# Reshaping a minibinder for a Tenacibaculum protein

The target is a lipoyl domain-containing protein from Tenacibaculum.

Target sequence: MKHHKIIKIPFISEDIKKITINKLYKKIGEYVSSDDIFAEFENDKAAFDISIDFDGILLKYFIKEKDQVHIGDDFCLIASFTTLEKVNNIHKSLDSIESDFKTLYNYYEFFTKTIEALNLPDDSTFNDVLKAIKKLKKINSF

Starting binder: SEALKAALKEAYPEMKELMDLMKEVTEQLAAKRAAGEAGLLPPEVVETTDNLAVVYDEGQESFKPLKAAV

All structures and binding effects here are computed, not measured, and may be mistaken.

## 1. Positions 14, 28 and 52

Binder Glu14 contacts the target's Met1 backbone and Phe126, Gln28 meets its Asn140 and Ser141, and Leu52 its Leu118. What follows from changing glutamate 14 to histidine, glutamine 28 to glutamate and leucine 52 to phenylalanine?

Predicted binding is far weaker, with no reliable placement on the target. No single substitution can be blamed, and the starting design remains the baseline.

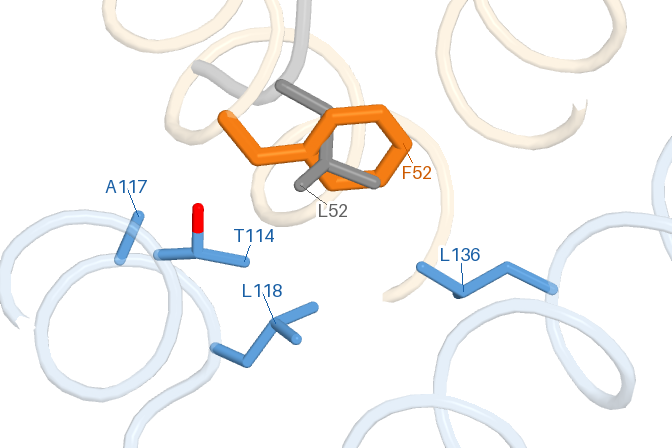
Leucine 52 to phenylalanine near target Thr114, Ala117, Leu118 and Leu136, with the old side chain gray, the new orange and target residues blue. These views use one predicted model apiece and draw its polar contacts as dashes; some don't hold up in repeat predictions, and the text doesn't count them.

## 2. Positions 1, 7 and 14

Binder Ser1 touches the target's Ile90, Ala7 its Phe81 and Leu104, and Glu14 its Met1 and Phe126. What about serine 1 to phenylalanine, alanine 7 to methionine and glutamate 14 to methionine?

Computed binding goes down. The phenylalanine reaches target Ile97, but the methionines keep only Leu104 and Phe126, respectively. Lost backbone hydrogen bonds to target Met1 and Thr82 may outweigh the added hydrophobic surface.

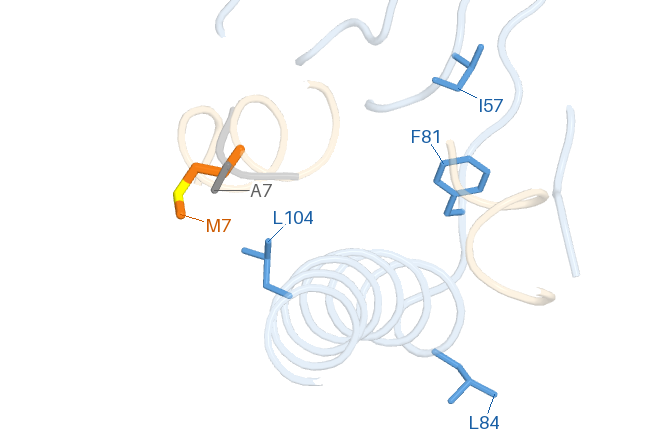
Alanine 7 to methionine near target Ile57, Phe81, Leu84 and Leu104.

## 3. Position 1

Binder Ser1 lies at the chain's tip, against target Ile90. How does serine 1 to histidine fare?

The mutant is predicted to bind much more weakly and has no dependable docked structure. One small contact does not explain so large an effect.

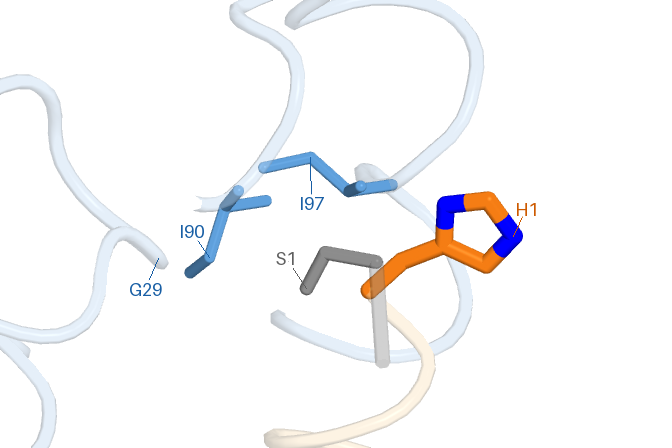
Serine 1 to histidine, overlaid on the baseline's pose, near target Gly29, Ile90 and Ile97.

## 4. Position 3

Binder Ala3, in the first helix, rests against target Tyr31 and Val87. What does alanine 3 to glutamate do?

It is predicted to be damaging. The glutamate touches target Leu84 instead. Binder Glu10 gains a salt bridge to target Lys2 but loses Phe81 and the Thr82 backbone, suggesting an unhelpful shift in this setting.

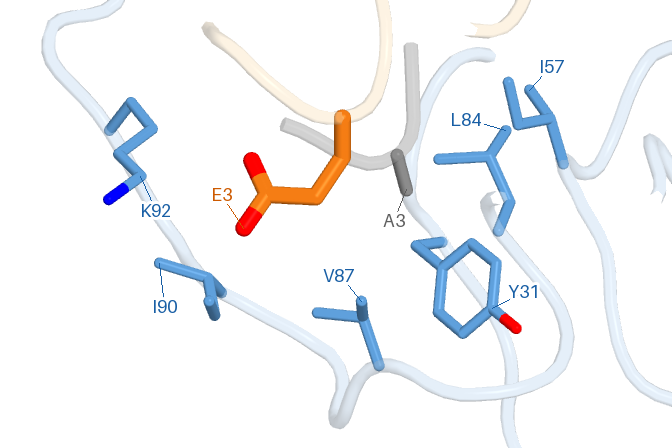
Alanine 3 to glutamate near target Tyr31, Leu84, Val87 and Ile90.

## 5. Position 51

Binder Asn51, in the second helix, leans on target Ala117. How will asparagine 51 to glutamate compare?

Predicted binding is weaker. The glutamate only grazes Ala117, whose methyl group plausibly offers a charge little in return.

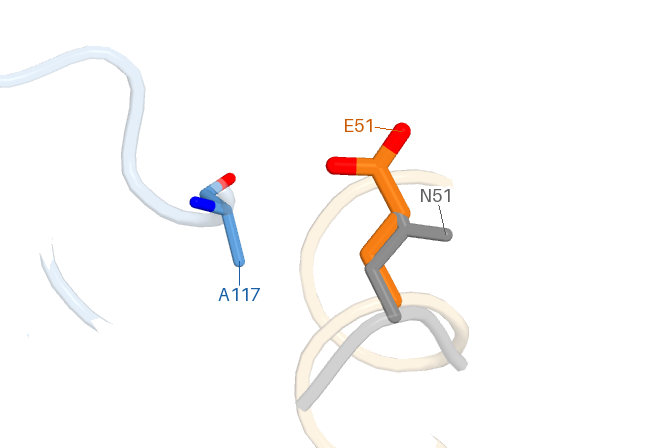
Asparagine 51 to glutamate beside target Ala117.

## 6. Positions 6, 10 and 51

Binder Ala6 brushes target Leu84, Asn51 touches Ala117, and Glu10 meets Phe81 and hydrogen-bonds to Thr82 and Thr83. What comes of alanine 6 to asparagine, glutamate 10 to lysine and asparagine 51 to valine?

The mutant is predicted to bind more weakly. The valine retains Ala117, but neither other replacement holds a lasting contact. Reversing a charge near target Lys2 may contribute, though that substitution is not isolated.

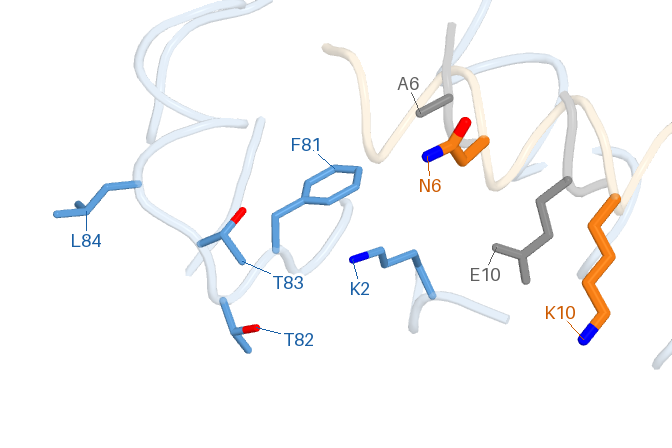
Glutamate 10 to lysine and alanine 6 to asparagine near target Lys2, Phe81, Thr82, Thr83 and Leu84.

## 7. Position 7

Binder Ala7 sits against target Phe81 and Leu104. What is the effect of alanine 7 to valine?

Computed binding drops. The valine adds target Ile57 and Leu84, yet binder Glu10 loses its hydrogen bonds to the backbone of target Thr82 and Thr83. The branched side chain may displace polar contacts without replacing them.

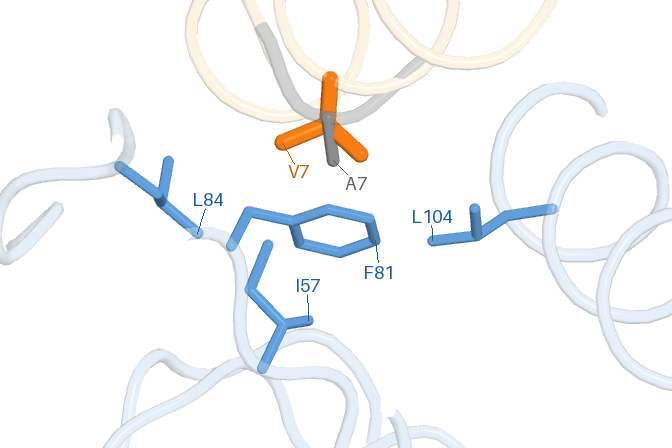
Alanine 7 to valine near target Ile57, Phe81, Leu84 and Leu104.

## 8. Positions 18, 52 and 58

Binder Leu18 nestles among target Phe110, Phe111, Phe126, Val129 and Leu130. Binder Leu52 touches target Leu118, and Glu58 forms a salt bridge with Lys113. What happens with leucine 18 to glutamine, leucine 52 to phenylalanine and glutamate 58 to methionine?

The combination is predicted to be severely damaging, leaving no trustworthy complex. A polar group in a greasy pocket, a bulky ring and a missing salt bridge could each contribute.

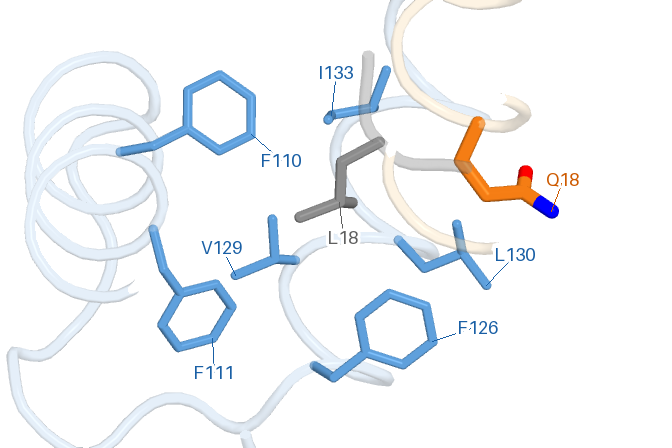
Leucine 18 to glutamine, overlaid on the baseline's pose, near target Phe110, Phe111, Phe126 and Leu130.

## 9. Position 18

Binder Leu18 fills that phenylalanine-rich target pocket. What does leucine 18 to lysine do alone?

Predicted binding is much weaker, and the binder cannot be placed with confidence. Burying a charge among hydrocarbons is the likely cost, since it gives up water without finding a partner.

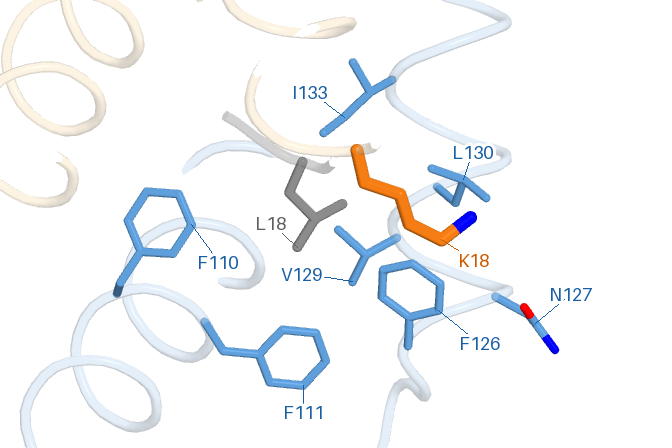
Leucine 18 to lysine, overlaid on the baseline's pose, near target Phe110, Phe111, Phe126 and Leu130.

## 10. Position 65

Binder Pro65, late in the second helix, makes no persistent target contact. Does proline 65 to glutamate matter?

The mutant is predicted to bind more tightly and becomes the baseline. The glutamate merely skims target Thr103 and Asn106, and binder Glu10 actually loses its hydrogen bonds, so contacts explain little. Proline lacks the backbone NH that helices use for hydrogen bonding, so replacing it may steady this helix.

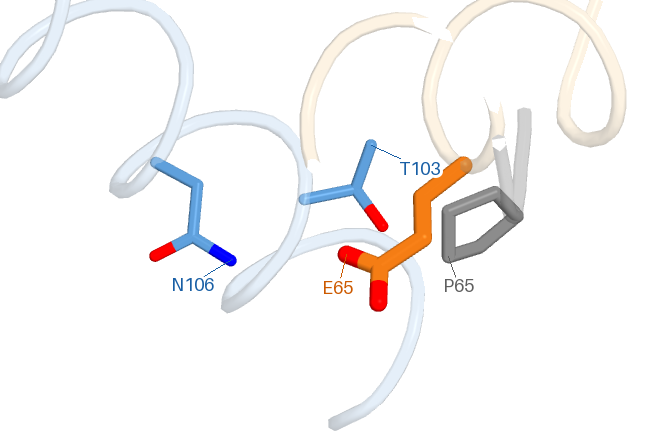
Proline 65 to glutamate near target Thr103 and Asn106.

## 11. Position 32

Binder Lys32 lies against target Asn140. What would lysine 32 to tyrosine change?

Computed binding stays about level, so the baseline stands. The tyrosine hydrogen-bonds to the Asn140 backbone and touches target Phe142, while binder Leu41 loses target Ile139 and Asn140. Gains and losses may cancel.

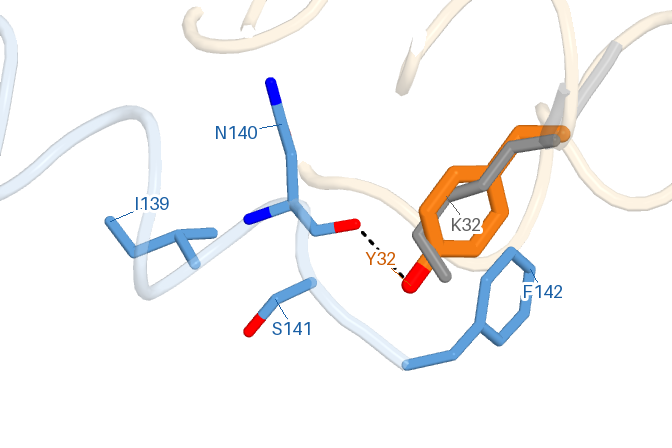
Lysine 32 to tyrosine near target Ile139, Asn140, Ser141 and Phe142.

## 12. Position 62

Binder Ser62 now only brushes target Asn106. How does the second helix take serine 62 to proline?

The substitution is predicted to be tolerated, without displacing the baseline. The ring sits more fully against Asn106, perhaps offsetting some helical strain. Evidently the cost of proline depends on its position.

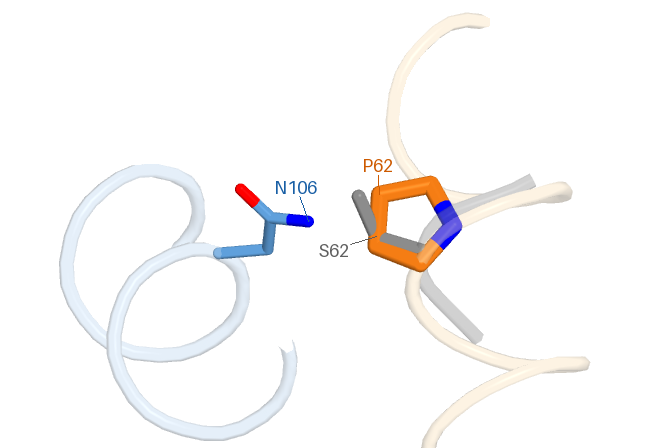
Serine 62 to proline beside target Asn106.

## 13. Position 51

Binder Asn51 still touches target Ala117. What about asparagine 51 to histidine?

Predicted binding is essentially unchanged, and asparagine stays. Histidine, usually uncharged, keeps the contact that glutamate loosened, which may be all this site needs.

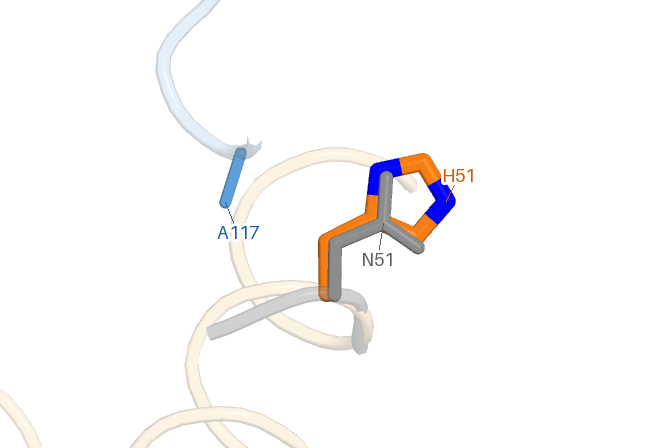
Asparagine 51 to histidine beside target Ala117.

## 14. Position 69

Binder Ala69 is in glancing contact with target Asp100 and Thr103. Where does alanine 69 to serine lead?

Computed binding hardly moves, and the baseline is kept. Serine makes the same faint contacts, so its hydroxyl apparently adds little at this edge.

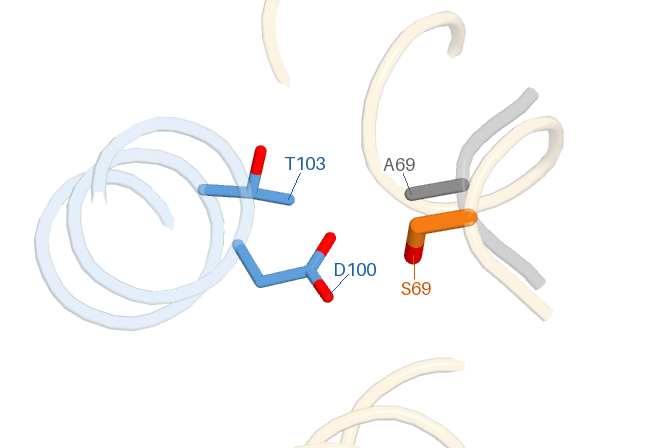
Alanine 69 to serine near target Asp100 and Thr103.

## 15. Position 28

Binder Gln28 reaches target Asn140 and Ser141. What follows from glutamine 28 to asparagine?

The mutant is predicted to bind about as well and is not carried forward. The shorter amide keeps Asn140 but loses Ser141, suggesting that the latter contact matters little.

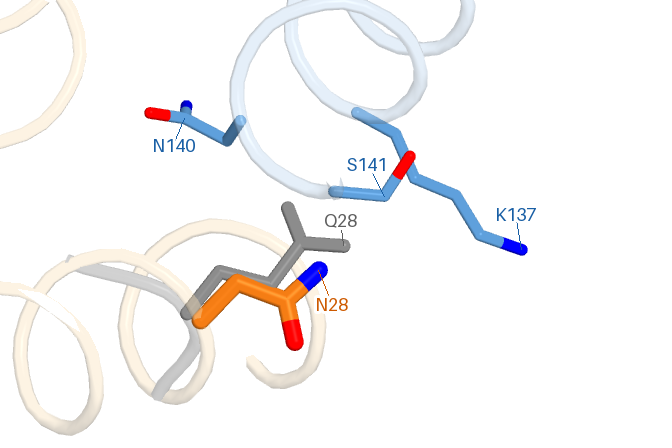
Glutamine 28 to asparagine near target Lys137, Asn140 and Ser141.

## 16. Positions 3, 7 and 13

In the baseline, binder Ala3 touches target Lys86, Ala7 meets Phe81 and Leu104, and Pro13 has no regular partner. What results from alanine 3 to glutamate, alanine 7 to glutamate and proline 13 to threonine?

Predicted binding is stronger, and all three enter the baseline. Binder Glu7 keeps target Phe81, forms a salt bridge with Lys2, and hydrogen-bonds to Thr82 through both backbone and side chain, which valine and methionine side chains cannot do. Binder Glu3 touches target Thr83, while Thr13 remains unengaged but may regularize the helix.

The new polar network is an appealing explanation, but credit belongs to the combination, particularly since Glu3 alone was predicted to be damaging in the starting design.

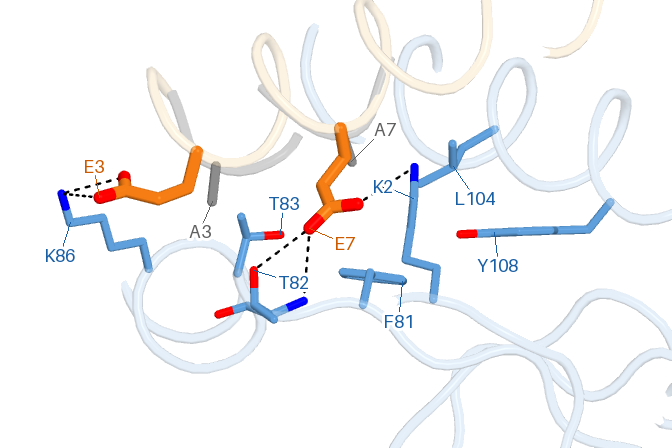
Alanine 7 to glutamate and alanine 3 to glutamate near target Lys2, Phe81, Thr82, Thr83 and Lys86.

## 17. Position 18

Binder Leu18 contacts target Phe110, Phe111, Phe126 and Leu130. How does leucine 18 to glutamate fare?

Computed binding goes down, so leucine stays. The glutamate keeps the phenylalanines and hydrogen-bonds to target Tyr107, but loses Leu130. That bond probably repays only part of the cost of burying a charge.

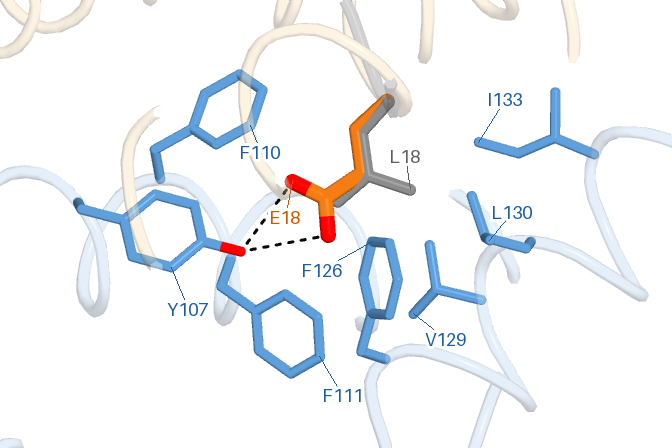
Leucine 18 to glutamate near target Tyr107, Phe110, Phe111, Phe126 and Leu130.

## What this target wants from a binder

The best design is mutant 16, which carries Glu3, Glu7, Thr13 and Glu65. It has a confidently modelled interface and is predicted to bind far more tightly than the starting design.

Final binder: SEELKAELKEAYTEMKELMDLMKEVTEQLAAKRAAGEAGLLPPEVVETTDNLAVVYDEGQESFKELKAAV

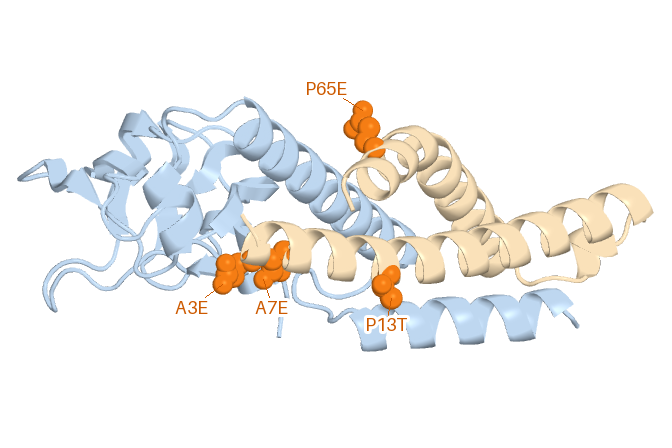
The final complex, with the target pale blue, the binder pale orange and side chains that differ from the start as orange spheres.

The predictions favor a hydrophobic center. Binder Leu18 fills the pocket around target Phe110, Phe111 and Phe126. Binder Met15, Met19, Leu21, Met22 and Val25 extend the contact across target Tyr107, Phe110, Ile133 and Leu136, while Val45, Leu52 and Val55 add to it from the second helix. Of these, only Leu18 was changed alone.

Around that center, the models favor charges with partners: binder Lys5, Glu7, Glu24 and Glu58 pair with target Asp100, Lys2, Lys137 and Lys113, respectively. Glutamate is preferred to proline at binder position 65, while positions 28, 32, 62 and 69 each tolerate the substitution tried alone there.

In the binder, the predictions argue against charge at position 18, histidine at 1, valine at 7, glutamate at 51 and glutamate at 3 on its own. Phenylalanine at 52 is suspect, though never isolated. Overall, they favor keeping the core nonpolar and placing charged side chains where the target can answer them or water can reach them.